The target is a formylmethanofuran dehydrogenase subunit E domain-containing protein from Thermodesulfobacteriota.

Target sequence: MRSDASPELFDLLARLHGHRCPMSILGARLGLAAVEALAPLPDRKRRGRYLHRTCALDGVQVTTGCTLGNGNLEVVPRGRHRLELGLEGEPLRVAAELTEEALARGRAWLEAGRDEAILRALERCDPDEILRVERIG

Starting nanobody, numbered sequentially along its chain: QVQLQESGGGLVQPGGSLRLSCAASGSISGIYAAGWYRQAPGKQREPVAISAGRSFTNYAEPVKGRFTISRDNAQNKVYLQMNSLKPEDTAVYYCWLRPRGSLPGSWGQGTQVTVSS

Computed backbone of the complex, before any changes:
């Protein structure tokens, strides 16, 4: 089982999303962390709920396989950068949510003229710097 | 390329205890996530326990309250304390560990746990 961020993943995300930006990358980081915490079995489909309508949705979709199109992703806008995830047909079991530091780095990227180094850091930094994971229930 | 080795398996009576260990060979910068999975004959591998980040842990329902995952970050080891063992816990137990940084996760080779009277 693989739950790491790879260059191929972020290249795929950029092609899907149309460009590279902090929020789409952070969405992928949320998805990777939530999938890892859920400890999914091979071939088990997931379902998810994302509590904000942002560019993060594309990152969540490519990492979790929960999409609007396949019916396994629900968007419930509450202004929270939070992904809740579970196995298909079961209760949601885990959540991953962005920290204030993650949001600050996104703002710093724009203020620094869309510095590519900031994007690379977001792709590779320790998840503890940018998100928190918790059990639901 | 991290190599993992499990130890501590064996034969134990129902109600007994075992402590599994997982040691990472080579130099790594620490553990971000680690887990224990198990596979009984003829069944798919299933998660048992996962530890991630600062304090996240999660357990499969059949083992909740009986098994405890823990880590020794100084020695880069992961443990599974297994109490109140039942015959249905019989399986090969696999360690999984993802180091901090960008490295992918790795699997151990497995250790047999047999719970039998």
């Amino acid at each position: 089982m693989r739950s790491d961020a790879s260059p191929e993943l972020f290249d795929l995300l950029a092609r899907l999303h149309g460009h590279r930006c902090p929020m789409s990358i952070l969405g992928a980081r949320l998805g990777l962390a939530a999938v890892e915490a859920l400890a999914p079995l091979p071939d088990r489909k997931r379902r998810g709920r994302y509590l904000h309508r942002t560019c993060a949705l594309d990152g969540v979709q490519v990492t979790t396989g929960c999409t609007l199109g396949n019916g396994n992703l629900e968007v419930v806008p509450r202004g929270r950068h939070r992904l809740e995830l579970g196995l298909e047909g079961e209760p949601l079991r885990v959540a991953a949510e962005l920290t204030e530091e993650a949001l600050a780095r996104g703002r710093a990227w724009l203020e620094a003229g869309r510095d590519e180094a900031i994007l690379r850091a977001l792709e590779r930094c320790d998840p503890d710097e940018i998100l928190r994971v918790e059990r639901i229930g | 390329q991290v190599q993992l080795q499990e130890s501590g398996g064996g034969l134990v009576q129902p109600g007994g205890s075992l402590r599994l260990s997982c040691a990472a060979s080579g130099s790594i910068s620490g553990i971000y996530a680690a887990g224990w999975y198990r596979q009984a004959p003829g069944k798919q591998r299933e998660p048992v326990a996962i530890s991630a980040g600062r304090s996240f842990t999660n357990y499969a329902e059949p083992v909740k309250g009986r098994f405890t995952i823990s880590r020794d970050n100084a020695q880069n080891k992961v443990y599974l304390q297994m109490n109140s063992l039942k015959p249905e816990d019989t399986a090969v137990y696999y360690c999984w560990l993802r180091p901090r940084g960008s490295l992918p996760g790795s699997w151990g080779q497995g250790t047999q746990v047999t719970v039998s009277s």

All structures and outcomes here are computed predictions, not measurements, and real binding may differ.

## Round 1: Tyr32

Changing the binder's tyrosine 32 to isoleucine in CDR1 is predicted to be tolerated, with no clear gain. Tyrosine lies against the target's Glu36 and Pro127, while the smaller isoleucine keeps only Pro127. The binder shifts, losing a salt bridge and gaining hydrogen bonds elsewhere, which may balance out. The starting design remains the template for further edits.

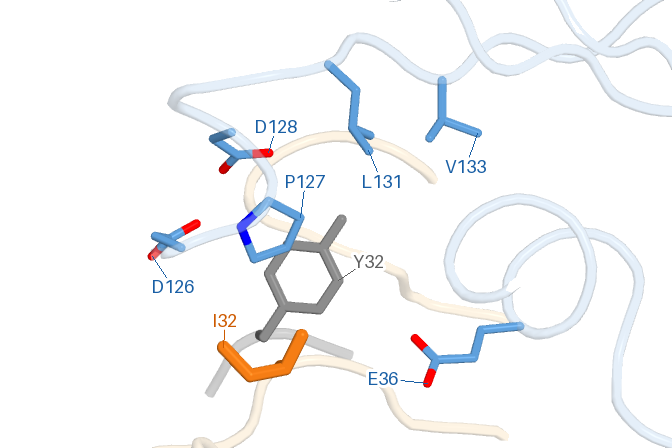
Tyrosine 32 (old, gray) to isoleucine (new, orange), with target residues in blue, including Glu36 and Pro127. Here and below, any dashes link polar atoms that lie close in one sampled model; the text follows the consensus of the predictions, so the two can differ.

## Round 2: Leu103 and Gly105

Two CDR3 edits, leucine 103 to alanine and glycine 105 to tyrosine, together outperform the template in silico. Leucine only grazes the target's Asp4, so alanine gives up little. Where glycine offers no side chain, tyrosine rests on the target's Glu36 and Pro40 and hydrogen-bonds to Glu36. This probably outweighs the contact that binder Trp96 loses with Glu36 as the pose adjusts. Both edits are kept.

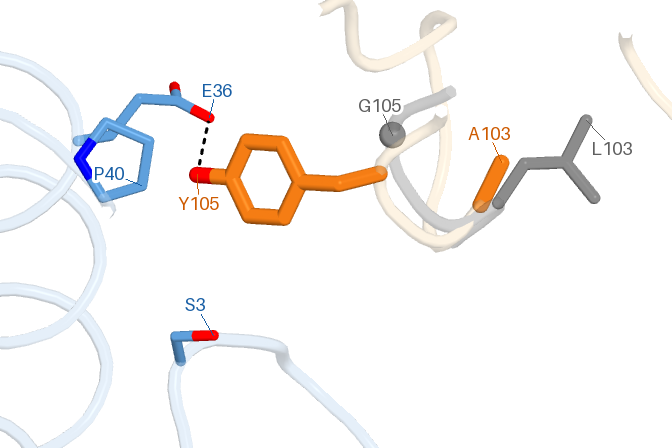
Glycine 105 to tyrosine and leucine 103 to alanine, with target Ser3, Glu36 and Pro40.

## Round 3: Arg54 and Trp96

Arginine 54 to threonine with tryptophan 96 to lysine is inferior by the score, so the template stands. Arg54 has no lasting contact, and threonine merely brushes the target's Asp128. The likelier cost is at 96, where tryptophan's broad ring covers the target's Pro40 and the flexible, charged lysine finds no partner.

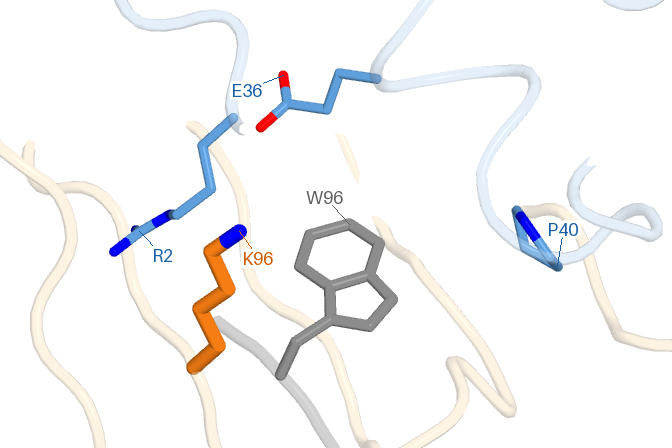
Tryptophan 96 to lysine, with target Arg2, Glu36 and Pro40.

## Round 4: Trp96 and Ser102

Tryptophan 96 to methionine plus serine 102 to tryptophan is predicted to be severely damaging, and neither is kept. Methionine loses the target's Pro40. Ser102 only skims the target's Arg124, whereas Trp102 spreads over its Ala5, Ser6, Pro7 and Phe10 in a shifted pose. Either the lost ring or the added bulk could be responsible.

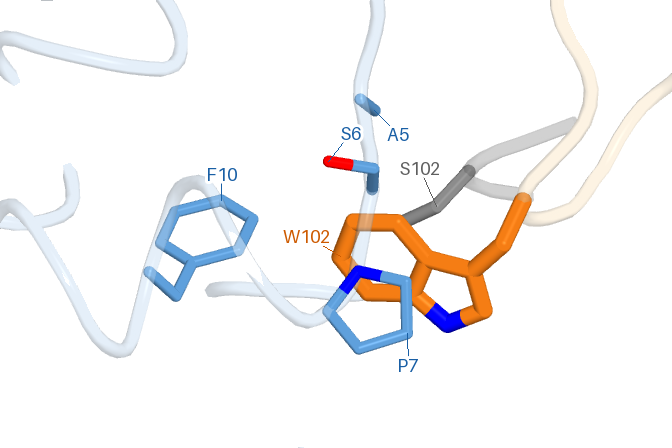
Serine 102 to tryptophan, with the old binder overlaid on the new pose near target Ala5, Pro7 and Phe10.

## Round 5: Arg98

Arginine 98 to leucine is predicted to destabilize the complex greatly and is discarded. This CDR3 arginine forms a salt bridge with the target's Glu36, which a nonpolar leucine cannot do. The variant has no reliable placement on the target, suggesting that the charge pair anchors the binder.

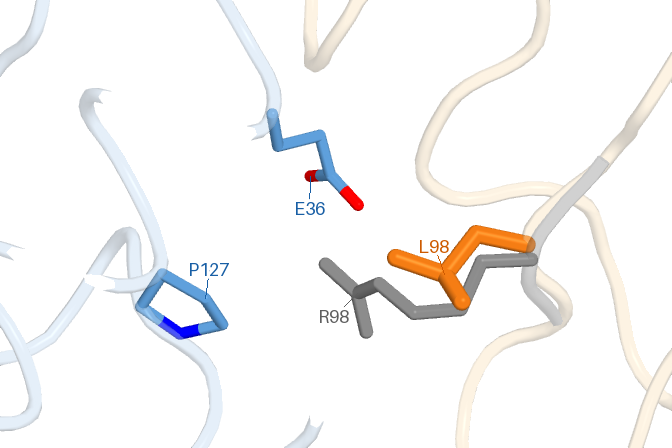
Arginine 98 to leucine, overlaid on the template's pose with target Glu36 and Pro127.

## Round 6: Phe56 and Trp96

With phenylalanine 56 to glycine and tryptophan 96 to phenylalanine, the design underperforms badly in silico and is dropped. In the template, Phe56 of CDR2 nestles against the target's Ala37 and its strand from Val133 to Arg135, while Trp96 meets Pro40. Removing one ring and shrinking the other plausibly costs packing, but the variant's pose is too uncertain to interpret.

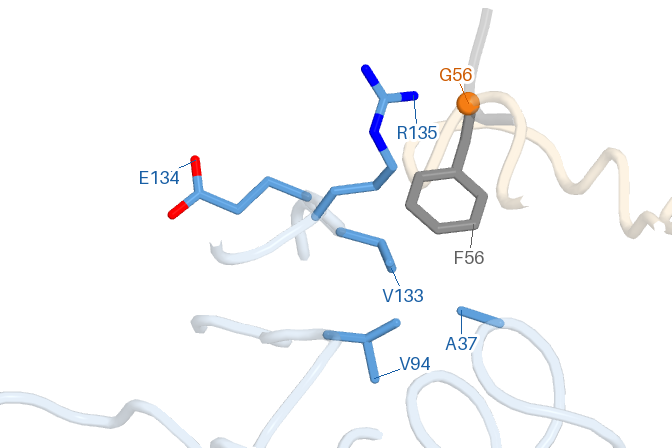
Phenylalanine 56 to glycine, overlaid on the template's pose with target Ala37, Val133, Glu134 and Arg135.

## Round 7: Tyr32 and Phe56

Tyrosine 32 to phenylalanine with phenylalanine 56 to tyrosine is far inferior by the score, leaving the template unchanged. Without its hydroxyl, residue 32 loses a hydrogen bond to the target's Asp128. As the binder moves, Tyr56 keeps the target's Ala37 and Val133 but loses Glu134 and Arg135. That site may lack room for a hydroxyl, though neither edit is isolated.

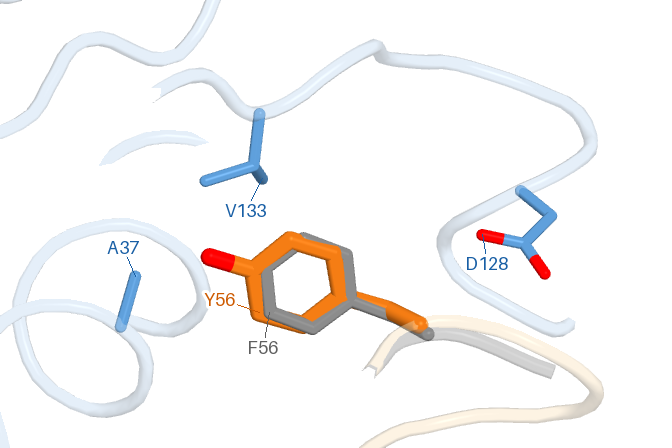
Phenylalanine 56 to tyrosine, with the old binder overlaid on the new pose near target Ala37, Asp128 and Val133.

## Round 8: Tyr105

The edit of tyrosine 105 to phenylalanine is predicted to be highly damaging, so tyrosine stays. The ring still sits on the target's Glu36 and Pro40, but the hydrogen bond to Glu36 disappears. Since only the hydroxyl differs, that bond appears to supply much of this position's value.

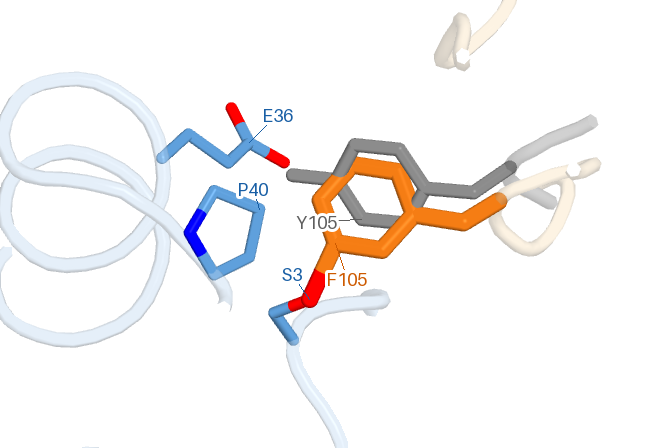
Tyrosine 105 to phenylalanine, with target Ser3, Glu36 and Pro40.

## Round 9: Tyr59

In CDR2, tyrosine 59 to isoleucine is predicted to be advantageous and joins the template. Tyrosine has no persistent contact, and isoleucine scarcely reaches the target's Arg135. Binder Trp96 regains its contact with target Glu36, but these changes do not clearly explain the gain.

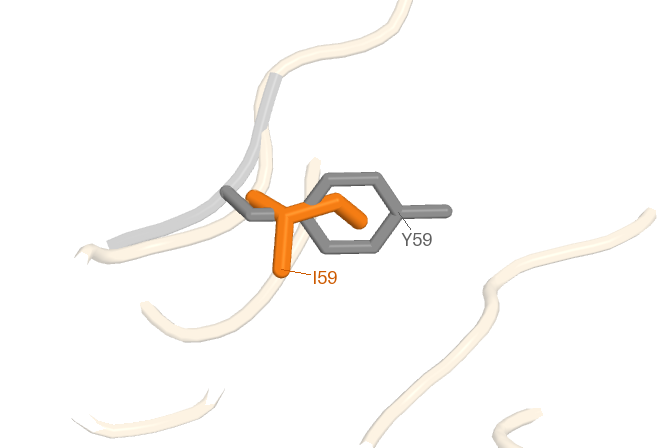
Tyrosine 59 to isoleucine, with no target residue close enough to draw.

## Round 10: Gly53 and Ala103

Glycine 53 to arginine with alanine 103 to glycine underperforms sharply in silico and is set aside. Arg53 reaches the target's Glu36 without forming a salt bridge, and Gly103 loses a faint touch on its Asp4. The pose changes, taking binder Tyr32 off the target's Pro127 and Asp128. Crowding by arginine or a more flexible CDR3 could be the cause.

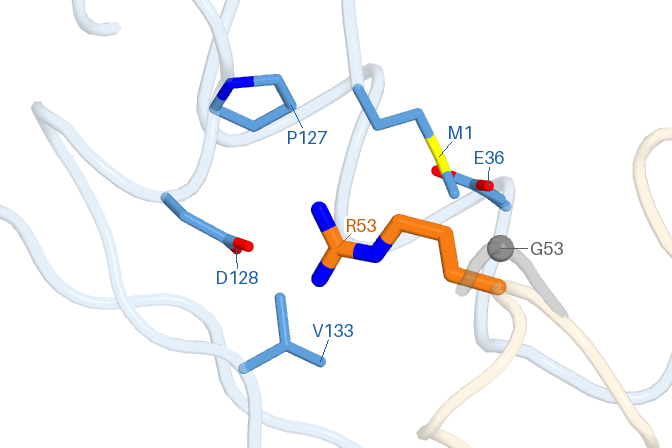
Glycine 53 to arginine, with the old binder overlaid on the new pose near target Glu36, Pro127 and Asp128.

## Round 11: Ile50 and Gly53

Together, isoleucine 50 to valine and glycine 53 to tyrosine are predicted to stabilize the complex, and both enter the template. Valine keeps the target's Ala39 and adds Ala37. Gly53 hardly meets the target, whereas Tyr53 lies against its Glu36, Pro127 and Val133, hydrogen-bonding to Glu36 and the target's Ala33 backbone. A ring with a polar tip seems to suit this mixed surface, although valine may share the credit.

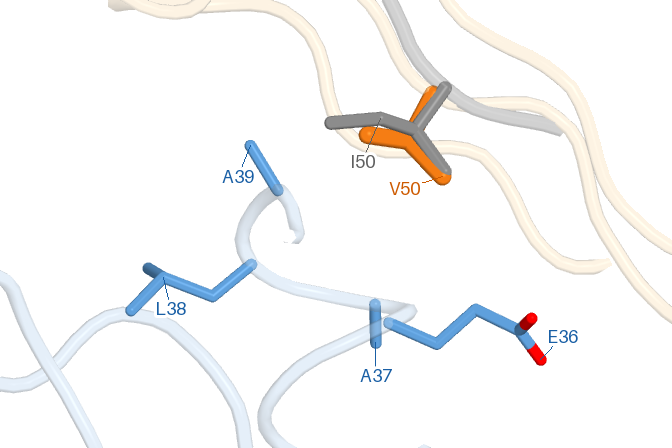
Isoleucine 50 to valine, with target Glu36, Ala37, Leu38 and Ala39.

## Round 12: Tyr32 and Ser102

Combining tyrosine 32 to arginine with serine 102 to alanine is predicted to be very damaging, so the template holds. Residue 32 leaves the target's Asp126 and Pro127 for a salt bridge with Glu36, while residue 102 stays peripheral. The binder shifts and its framework contacts rearrange, which may cost more than the new charge pair provides.

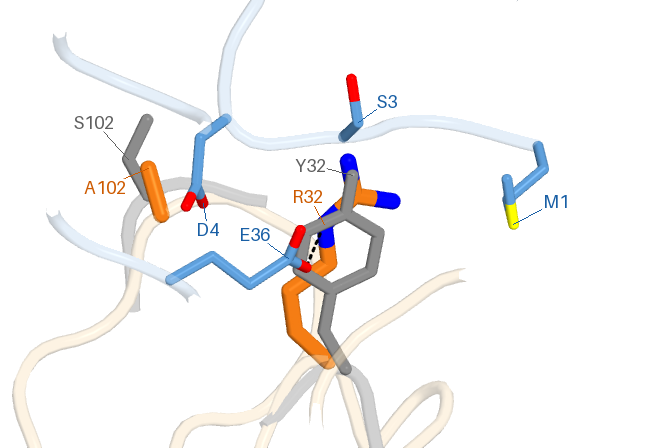
Tyrosine 32 to arginine and serine 102 to alanine, with the old binder overlaid on the new pose near target Asp4 and Glu36.

## Round 13: Tyr32 and Val50

Tyrosine 32 to arginine, now with valine 50 to isoleucine, is much inferior by the score and is not retained. Arg32 keeps the target's Pro127 and pairs with Asp126 and Asp128. However, Ile50 loses the target's Ala39, and binder Asn58 and Glu61 release its Ala37 and Arg93, respectively. Again, new salt bridges apparently fail to offset other losses.

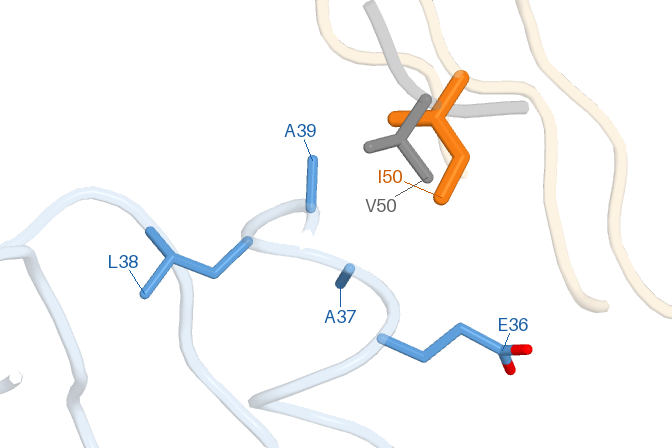
Valine 50 to isoleucine, with target Glu36, Ala37, Leu38 and Ala39.

## Round 14: Tyr32 and Arg98

Tyrosine 32 to threonine with arginine 98 to tyrosine is predicted to destabilize the complex strongly, and both are dropped. The short threonine loses the target's Asp126 and Pro127. Tyr98 touches its Glu36 but cannot replace the salt bridge, consistent with the need for charge suggested by round 5.

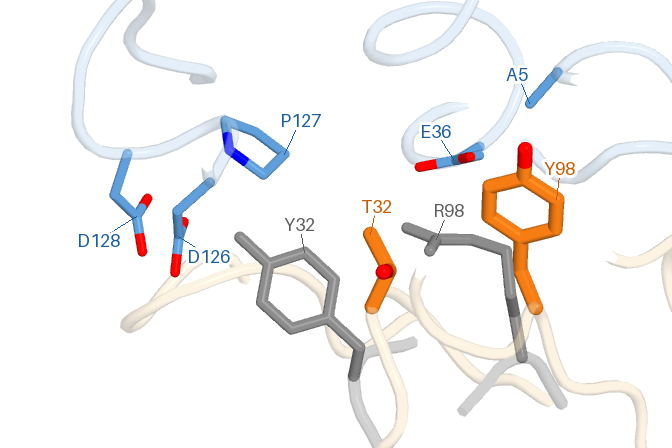
Arginine 98 to tyrosine and tyrosine 32 to threonine, with target Glu36, Asp126 and Pro127.

## Round 15: Ser102

Serine 102 to valine underperforms in silico, so serine remains. Valine trades light touches on the target's Asp4 and Ala5 for packing against Arg124. Meanwhile, framework residues Pro47 and Glu61 lose the target's Ala39 and Arg93, respectively, which may explain the decline.

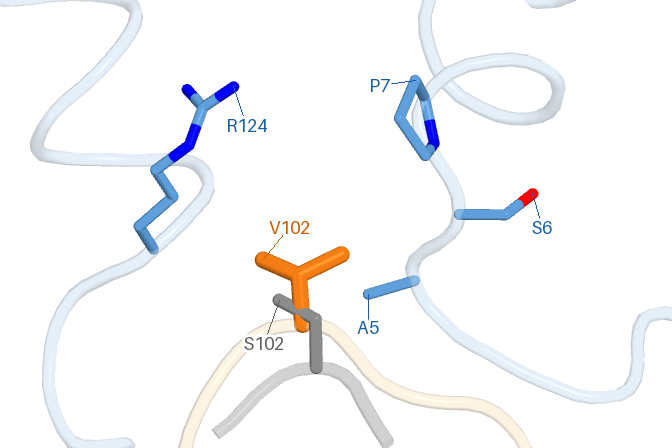
Serine 102 to valine, with target Ala5, Ser6, Pro7 and Arg124.

## The resulting design

The round 11 template is the best overall, far superior to the start by the score, with a confidently predicted interface. It carries Val50, Tyr53, Ile59, Ala103 and Tyr105.

Final sequence: QVQLQESGGGLVQPGGSLRLSCAASGSISGIYAAGWYRQAPGKQREPVAVSAYRSFTNIAEPVKGRFTISRDNAQNKVYLQMNSLKPEDTAVYYCWLRPRGSAPYSWGQGTQVTVSS

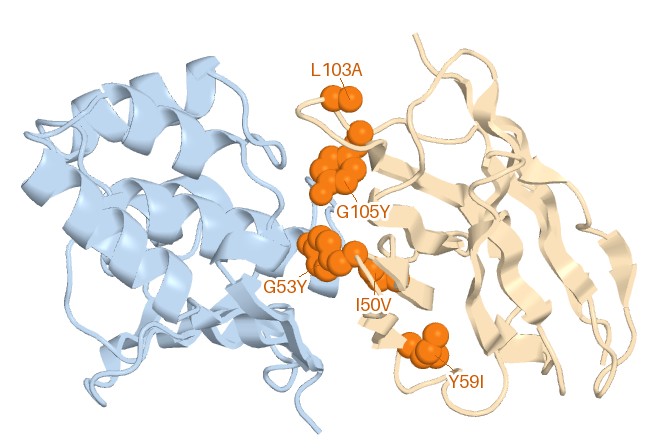
The final complex, with the target pale blue, the binder pale orange and changed side chains as orange spheres.

The predictions favor surrounding the target's Glu36 with a positive charge at binder position 98 and hydrogen-bonding tyrosines at 105 and probably 53. Paired edits also point to aromatic packing: Phe56 on the target's Ala37 and nearby strand, Trp96 on its Pro40, and Tyr32 on its Pro127, although isoleucine is tolerated at 32 in the starting design. Aliphatic side chains suit binder positions 50 and 59.

They argue most directly against removing Arg98's charge or Tyr105's hydroxyl, or putting valine at 102. With less certainty, they disfavor arginine at 32 or 53, other nonpolar residues at 102, and replacing Phe56 or Trp96.